Changing a minibinder against a bacterial nucleotidyltransferase

Target: MIHAGNNMTELTESKLVEITERLVHALHPKQVVLFGSHAWGQPHKDSDADLLVIVEKEGEPGYRLAQQAYRALYGVRYPCDVIVHTAEEVERAKQVKTSLLRRIVEQGRVLYG

Starting binder: MSTLEDREEFFRMVDAFEEAVRAGSPSAVERARRLIEAAERHPKSHMAREYAAKARKFLEQLQ

All structures and binding effects here are computed predictions, not measurements.

Q: The first step makes the mutations R7K, E8A and V14S in the binder's first helix. R7 rests on target Y70, E8 hydrogen-bonds to target Q67 and forms a salt bridge with R71, and V14 touches target Y63. Which way does predicted binding move?

A: Sharply downward, with no reliable bound structure. Losing a charge pair and a nonpolar contact may both matter. The starting design remains the baseline.

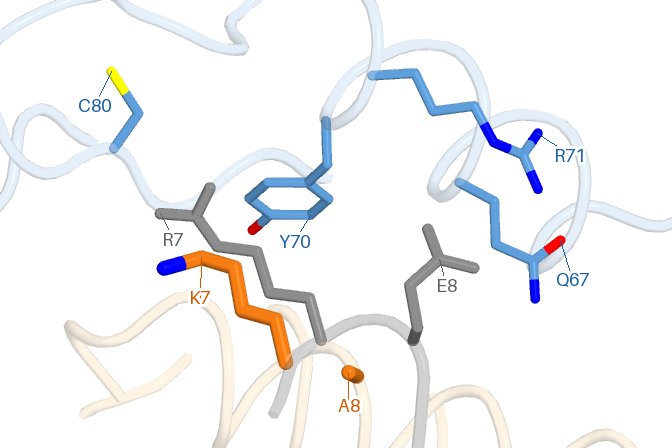
R7K and E8A near target Q67, Y70 and R71, with old side chains gray, new ones orange and target residues blue. Throughout, dashed lines are the polar contacts of just the one model drawn; the text goes by what most predictions agree on, which may be fewer bonds.

Q: L4, in the first helix, touches target Y74, while E50, in the third, lies against target I83 and hydrogen-bonds to H85. Would L4R, E8A and E50G change predicted binding?

A: Yes, it becomes much weaker. R4 still reaches Y74, but A8 and G50 make no lasting contact, probably because they lack the glutamates' reach and polar tips.

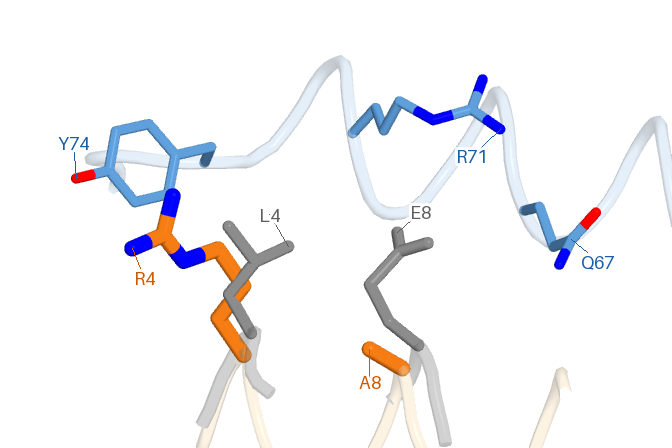
L4R and E8A near target Q67, R71 and Y74.

Q: Loop residue K44 grazes target D81, and third-helix Y51 leans on target Y63 and hydrogen-bonds to its backbone. Is a variant with L4M, K44M and Y51V predicted to outperform the baseline?

A: No, it underperforms. M4 and M44 keep their predecessors' contacts, but V51 loses Y63, suggesting that valine is too short here.

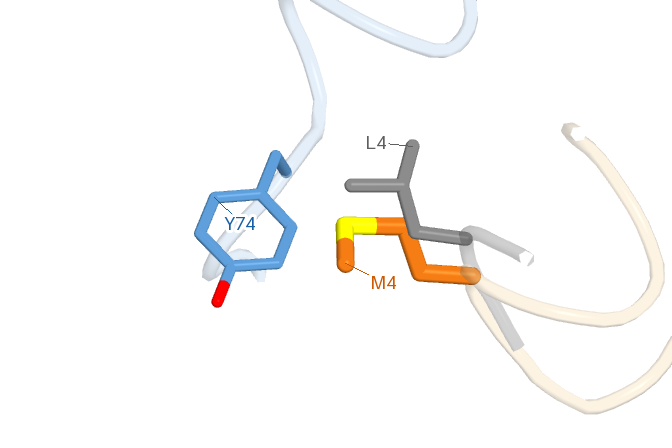
L4M beside target Y74.

Q: In the first helix, R7 touches target Y70, D15 hydrogen-bonds to target Y63 and pairs with R64, and E19 has no regular partner. Do R7V, D15R and E19D make a weaker binder in the prediction?

A: Not weaker; stronger, in fact, and this becomes the baseline. V7 keeps Y70 and R15 lies against Y63, although position 15's polar bonds and binder Y51's hydrogen bond disappear. The contacts do not explain the gain.

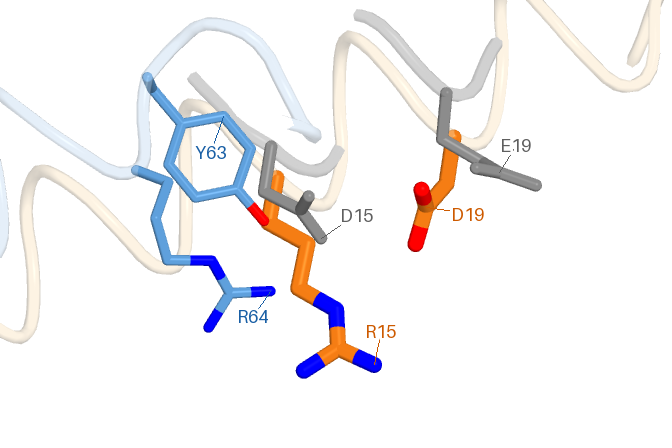
D15R and E19D with target Y63 and R64.

Q: L4 now touches target R71 and Y74, first-helix E18 touches target Y63, and second-helix R31 has no steady target contact. Is the effect of L4P, E18H and R31H on predicted affinity positive, negative or null?

A: Positive, so these mutations join the baseline. P4 sits against Y74 with a backbone hydrogen bond, H18 touches target P61 and Y63, and H31 stays uninvolved. Binder V7 and E8 also reach Y74, with E8 moving its hydrogen bond there from Q67. Proline suits the start of a helix, and a closer fit around Y74 may help, though no mutation is tested alone.

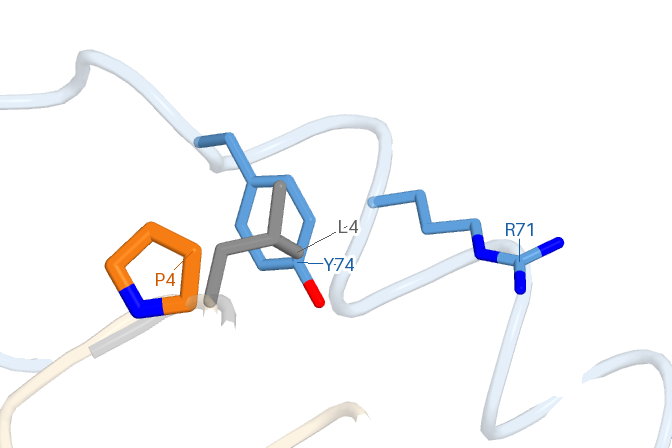
L4P with target R71 and Y74.

Q: E8 now holds target R71 and Y74, first-helix F11 nestles against target A66, Q67 and Y70, and Y51 touches target Y63. Where do E8M, F11Y and Y51F take predicted binding?

A: Steeply down, leaving no trustworthy placement. Methionine cannot form a salt bridge, and tyrosine's hydroxyl may crowd F11's site.

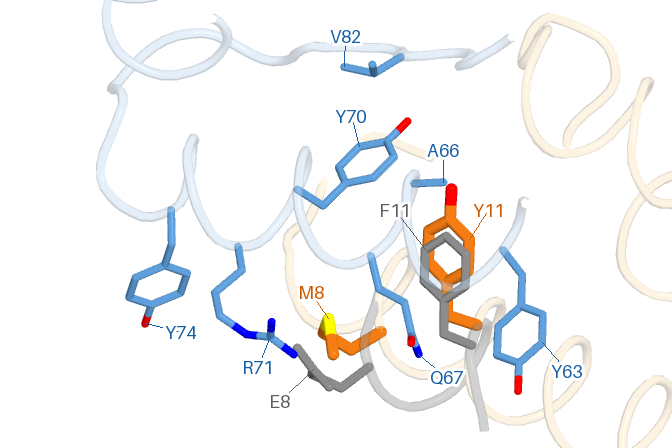
F11Y and E8M near target Y63, Q67, Y70, R71 and Y74.

Q: Third-helix H46 contacts target F35, L100 and D81, bonding to the last through the backbone. Would H46Q, with F11A and R15F on the face meeting target Y70 and Y63, alter predicted binding?

A: Yes, it is far weaker, and the binder's position is uncertain. Removing the rings at 11 and 46 plausibly costs much of the packing.

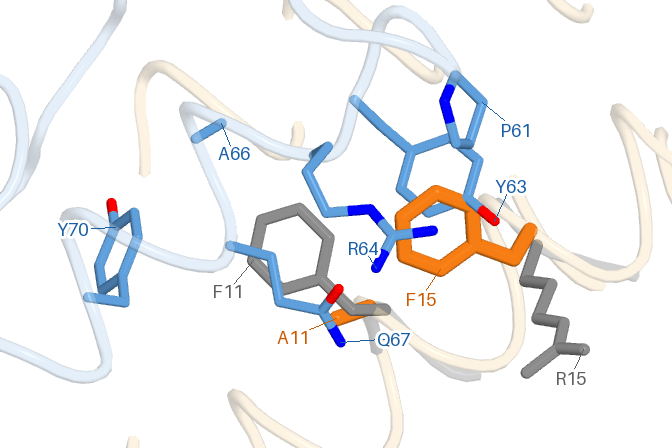
F11A and R15F overlaid on the baseline pose, near target Y63, Q67 and Y70.

Q: P4 and E8 both engage target Y74, and K44 brushes target D81. Does a design with P4A, E8L and K44V beat the baseline in predicted binding?

A: No, it falls far short. V44 still brushes D81 and A4 touches Y74, but the backbone bond goes, L8 finds no partner and binder V7 loses Y74. Binder H46 gains target D50, which apparently cannot offset the looser hold on Y74 and R71.

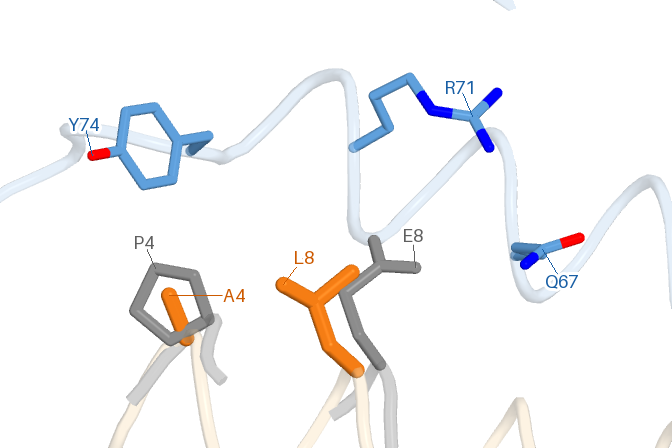
E8L and P4A near target Q67, R71 and Y74.

Q: P4, F11 and R15 meet target Y74, Y70 and Y63, respectively. Are P4K, F11S and R15W expected to weaken binding?

A: Yes, greatly, and no dependable complex emerges. Small, polar serine probably cannot fill the space F11 leaves, though the other mutations may contribute.

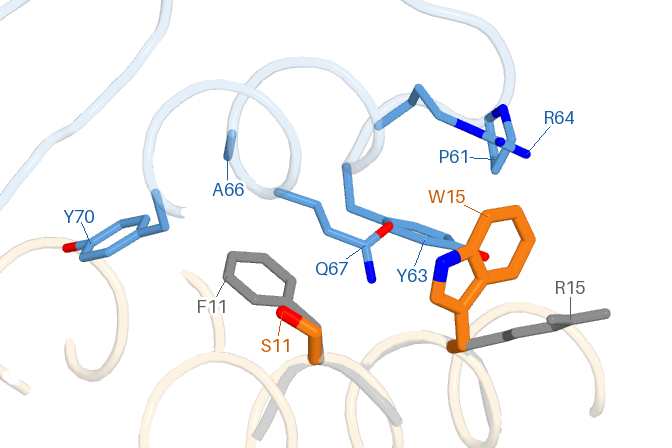
R15W and F11S overlaid on the baseline pose, near target Y63, Q67 and Y70.

Q: F11, E50 and Y51 touch target Y70, H85 and Y63, respectively. Is the computed effect of F11Y, E50Q and Y51F favorable, unfavorable or neutral?

A: Strongly unfavorable, with the binding position unresolved. Each swap looks conservative, but F11Y and Y51F have now fared badly together twice, so a hydroxyl added at 11 or removed at 51 may matter.

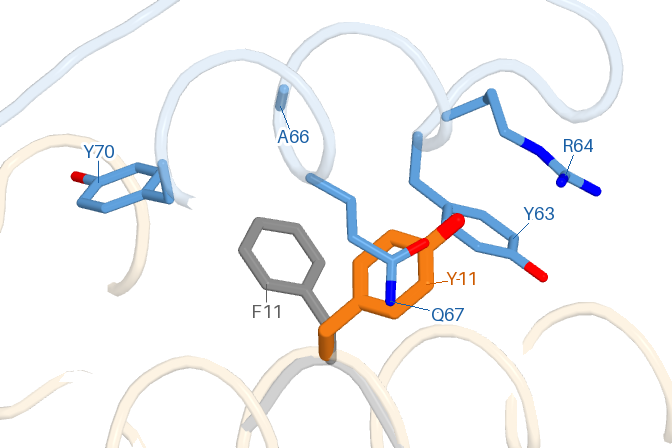
F11Y overlaid on the baseline pose, near target A66, Q67 and Y70.

Q: Loop residue S45 hydrogen-bonds to target D81, while P4 and E8 hold target Y74. In which direction do P4R, E8Q and S45Y shift predicted binding?

A: Far downward, without a credible bound arrangement. Glutamine lacks the charge that attracts target R71, and tyrosine may be too long to replace serine's bond.

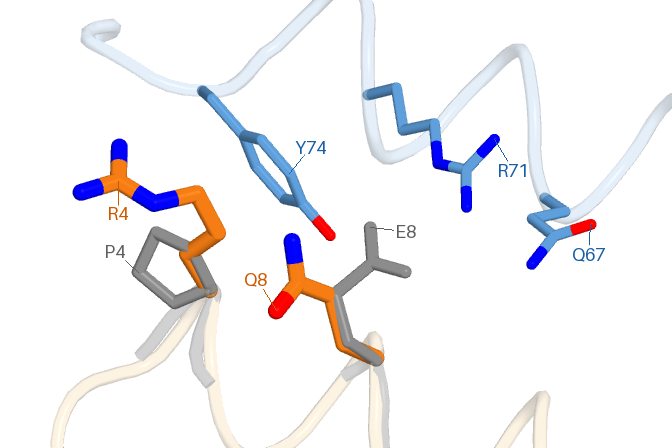
P4R and E8Q overlaid on the baseline pose, near target R71 and Y74.

Q: V7 lies against target Y70 and Y74, E8 pairs with target R71, and S45 bonds to target D81. Would V7Y, E8A and S45Y make any difference to modelled binding?

A: Yes, it weakens greatly, and placement is again unreliable. E8A and S45Y have both appeared in poor variants, so V7Y's own effect is unclear.

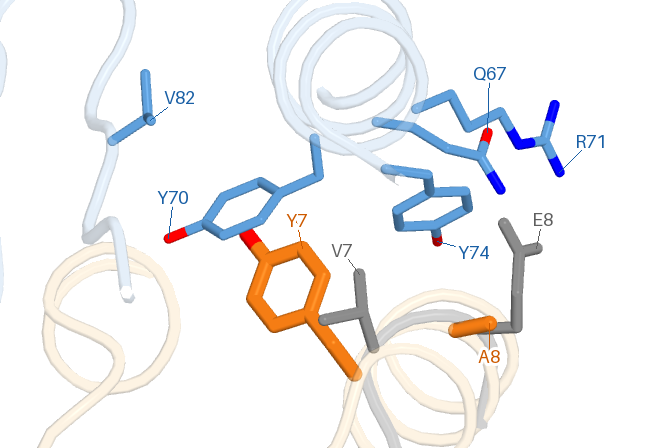
V7Y and E8A overlaid on the baseline pose, near target Y70, R71 and Y74.

Q: P4, E8 and F11 line the target stretch from A66 to Y74. Is the P4Q, E8W and F11Y variant predicted to bind better than the baseline?

A: No, much worse, with no convincing complex. Extra bulk and the lost salt bridge are plausible causes.

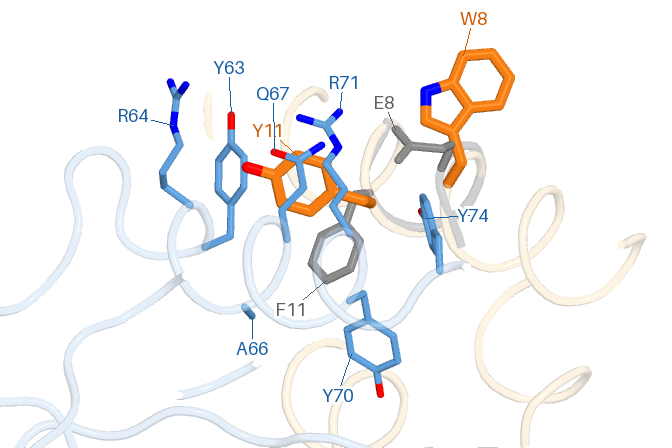
F11Y and E8W overlaid on the baseline pose, near target Q67, Y70, R71 and Y74.

Q: V14 touches target Y63, and K44 and S45 sit by target D81. Might V14F, K44N and S45N lower predicted affinity?

A: Yes, by a lot, and the binder has no well-defined position. Phenylalanine may crowd Y63, or asparagine may fail to reproduce serine's bond.

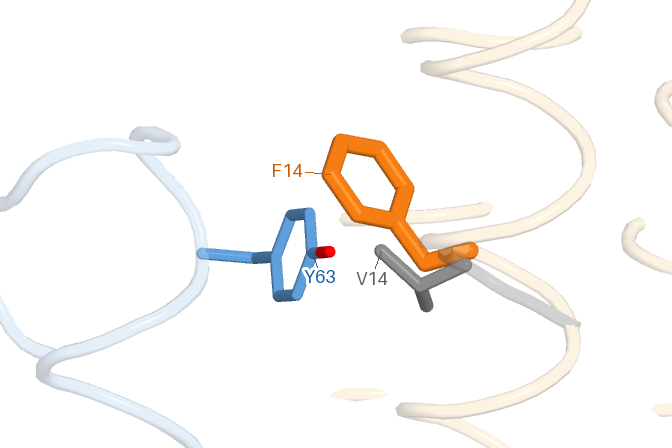
V14F overlaid on the baseline pose, beside target Y63.

Q: E8, S45 and E50 make polar bonds to target R71, D81 and H85, respectively. Do E8L, S45M and E50D have a positive, negative or null effect on expected affinity?

A: Strongly negative. L8 loses contact, M45 trades D81 for target Y70, and binder V7 leaves Y74. D50 keeps the H85 bond but no longer touches target I83, probably because it is shorter.

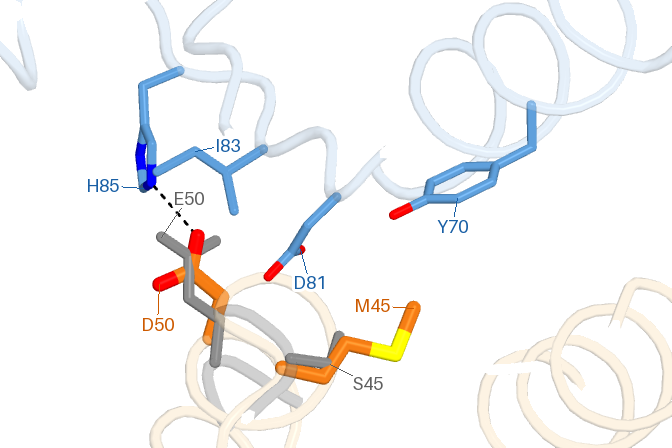
E50D and S45M near target Y70, D81, I83 and H85.

Q: Third-helix M47 rests on target Y70 and makes a backbone bond to D81, which K44 grazes; P4 bonds to target Y74. Which way does predicted binding go with P4Y, K44T and M47F?

A: Down. T44 still skims D81, F47 keeps methionine's contacts and adds target A66, and binder E8 and Y51 regain their earlier hydrogen bonds. But Y4 touches Y74 without the backbone bond, binder V7 loses Y74, and binder R15 approaches the like-charged target R64. These costs seem to outweigh the gains.

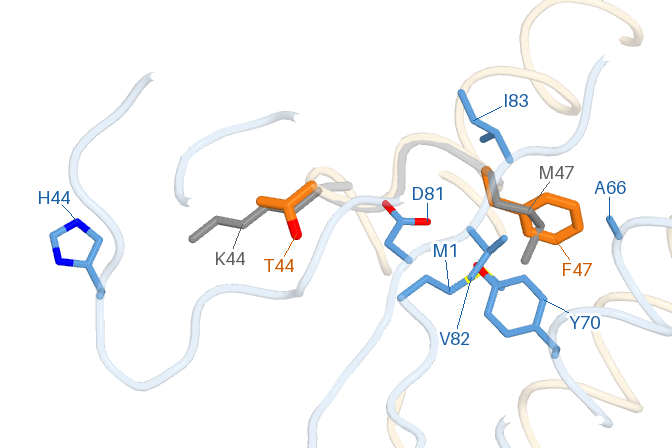
M47F and K44T near target A66, Y70 and D81.

Q: F11 lies against target A66, Q67 and Y70, S45 bonds to target D81, and E50 meets target I83 and H85. Would F11W, S45T and E50K change computed binding?

A: Yes, it is much weaker, and the binder shifts. W11 only grazes target M8 and P79, T45 loses contact, and K50 moves to target D48. Binder V7 and H46 lose target Y74 and L100, respectively. A larger ring and a reversed charge may both disrupt the original fit.

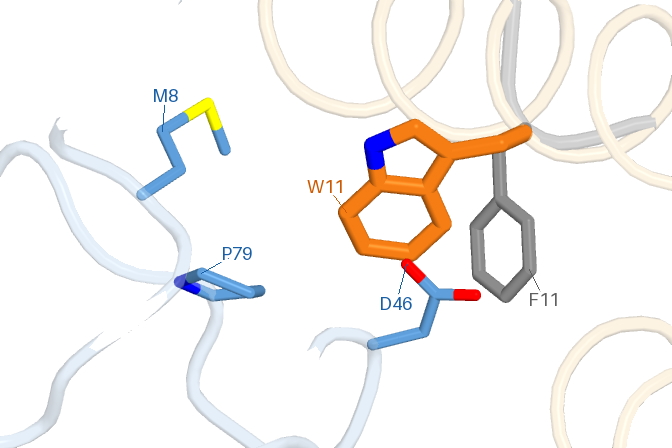
F11W near target M8, D46 and P79, with the old binder overlaid on the new pose.

The best predicted binder comes from the fifth step, carries L4P, R7V, D15R, E18H, E19D and R31H, and has a confidently modelled interface.

Final binder: MSTPEDVEEFFRMVRAFHDAVRAGSPSAVEHARRLIEAAERHPKSHMAREYAAKARKFLEQLQ

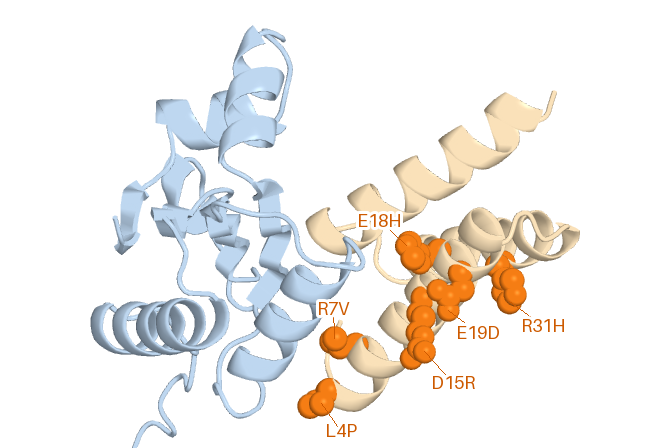
The final complex, with the target pale blue, the binder pale orange and side chains that differ from the start as orange spheres.

The predictions favor a first helix that covers the target's tyrosines: P4 and V7 against Y74, phenylalanine at 11 against A66, Q67 and Y70, and V14, R15 and H18 around Y63. Glutamate at 8 supplies a negative charge for target R71 and a hydrogen bond to Y74.

In the loop and third helix, they favor small, polar S45 beside target D81, the ring of H46 against target F35 and L100, and backbone bonds from H46 and M47 to D81. E50 has the length to reach target I83 and H85, and aromatic Y51 meets target Y63.

They argue against removing the charge at 8, shrinking or enlarging F11, adding bulk at 45, and shortening or changing the charge of E50. Every variant altering one of these positions fares far worse, though always alongside other mutations, so each individual preference remains an inference.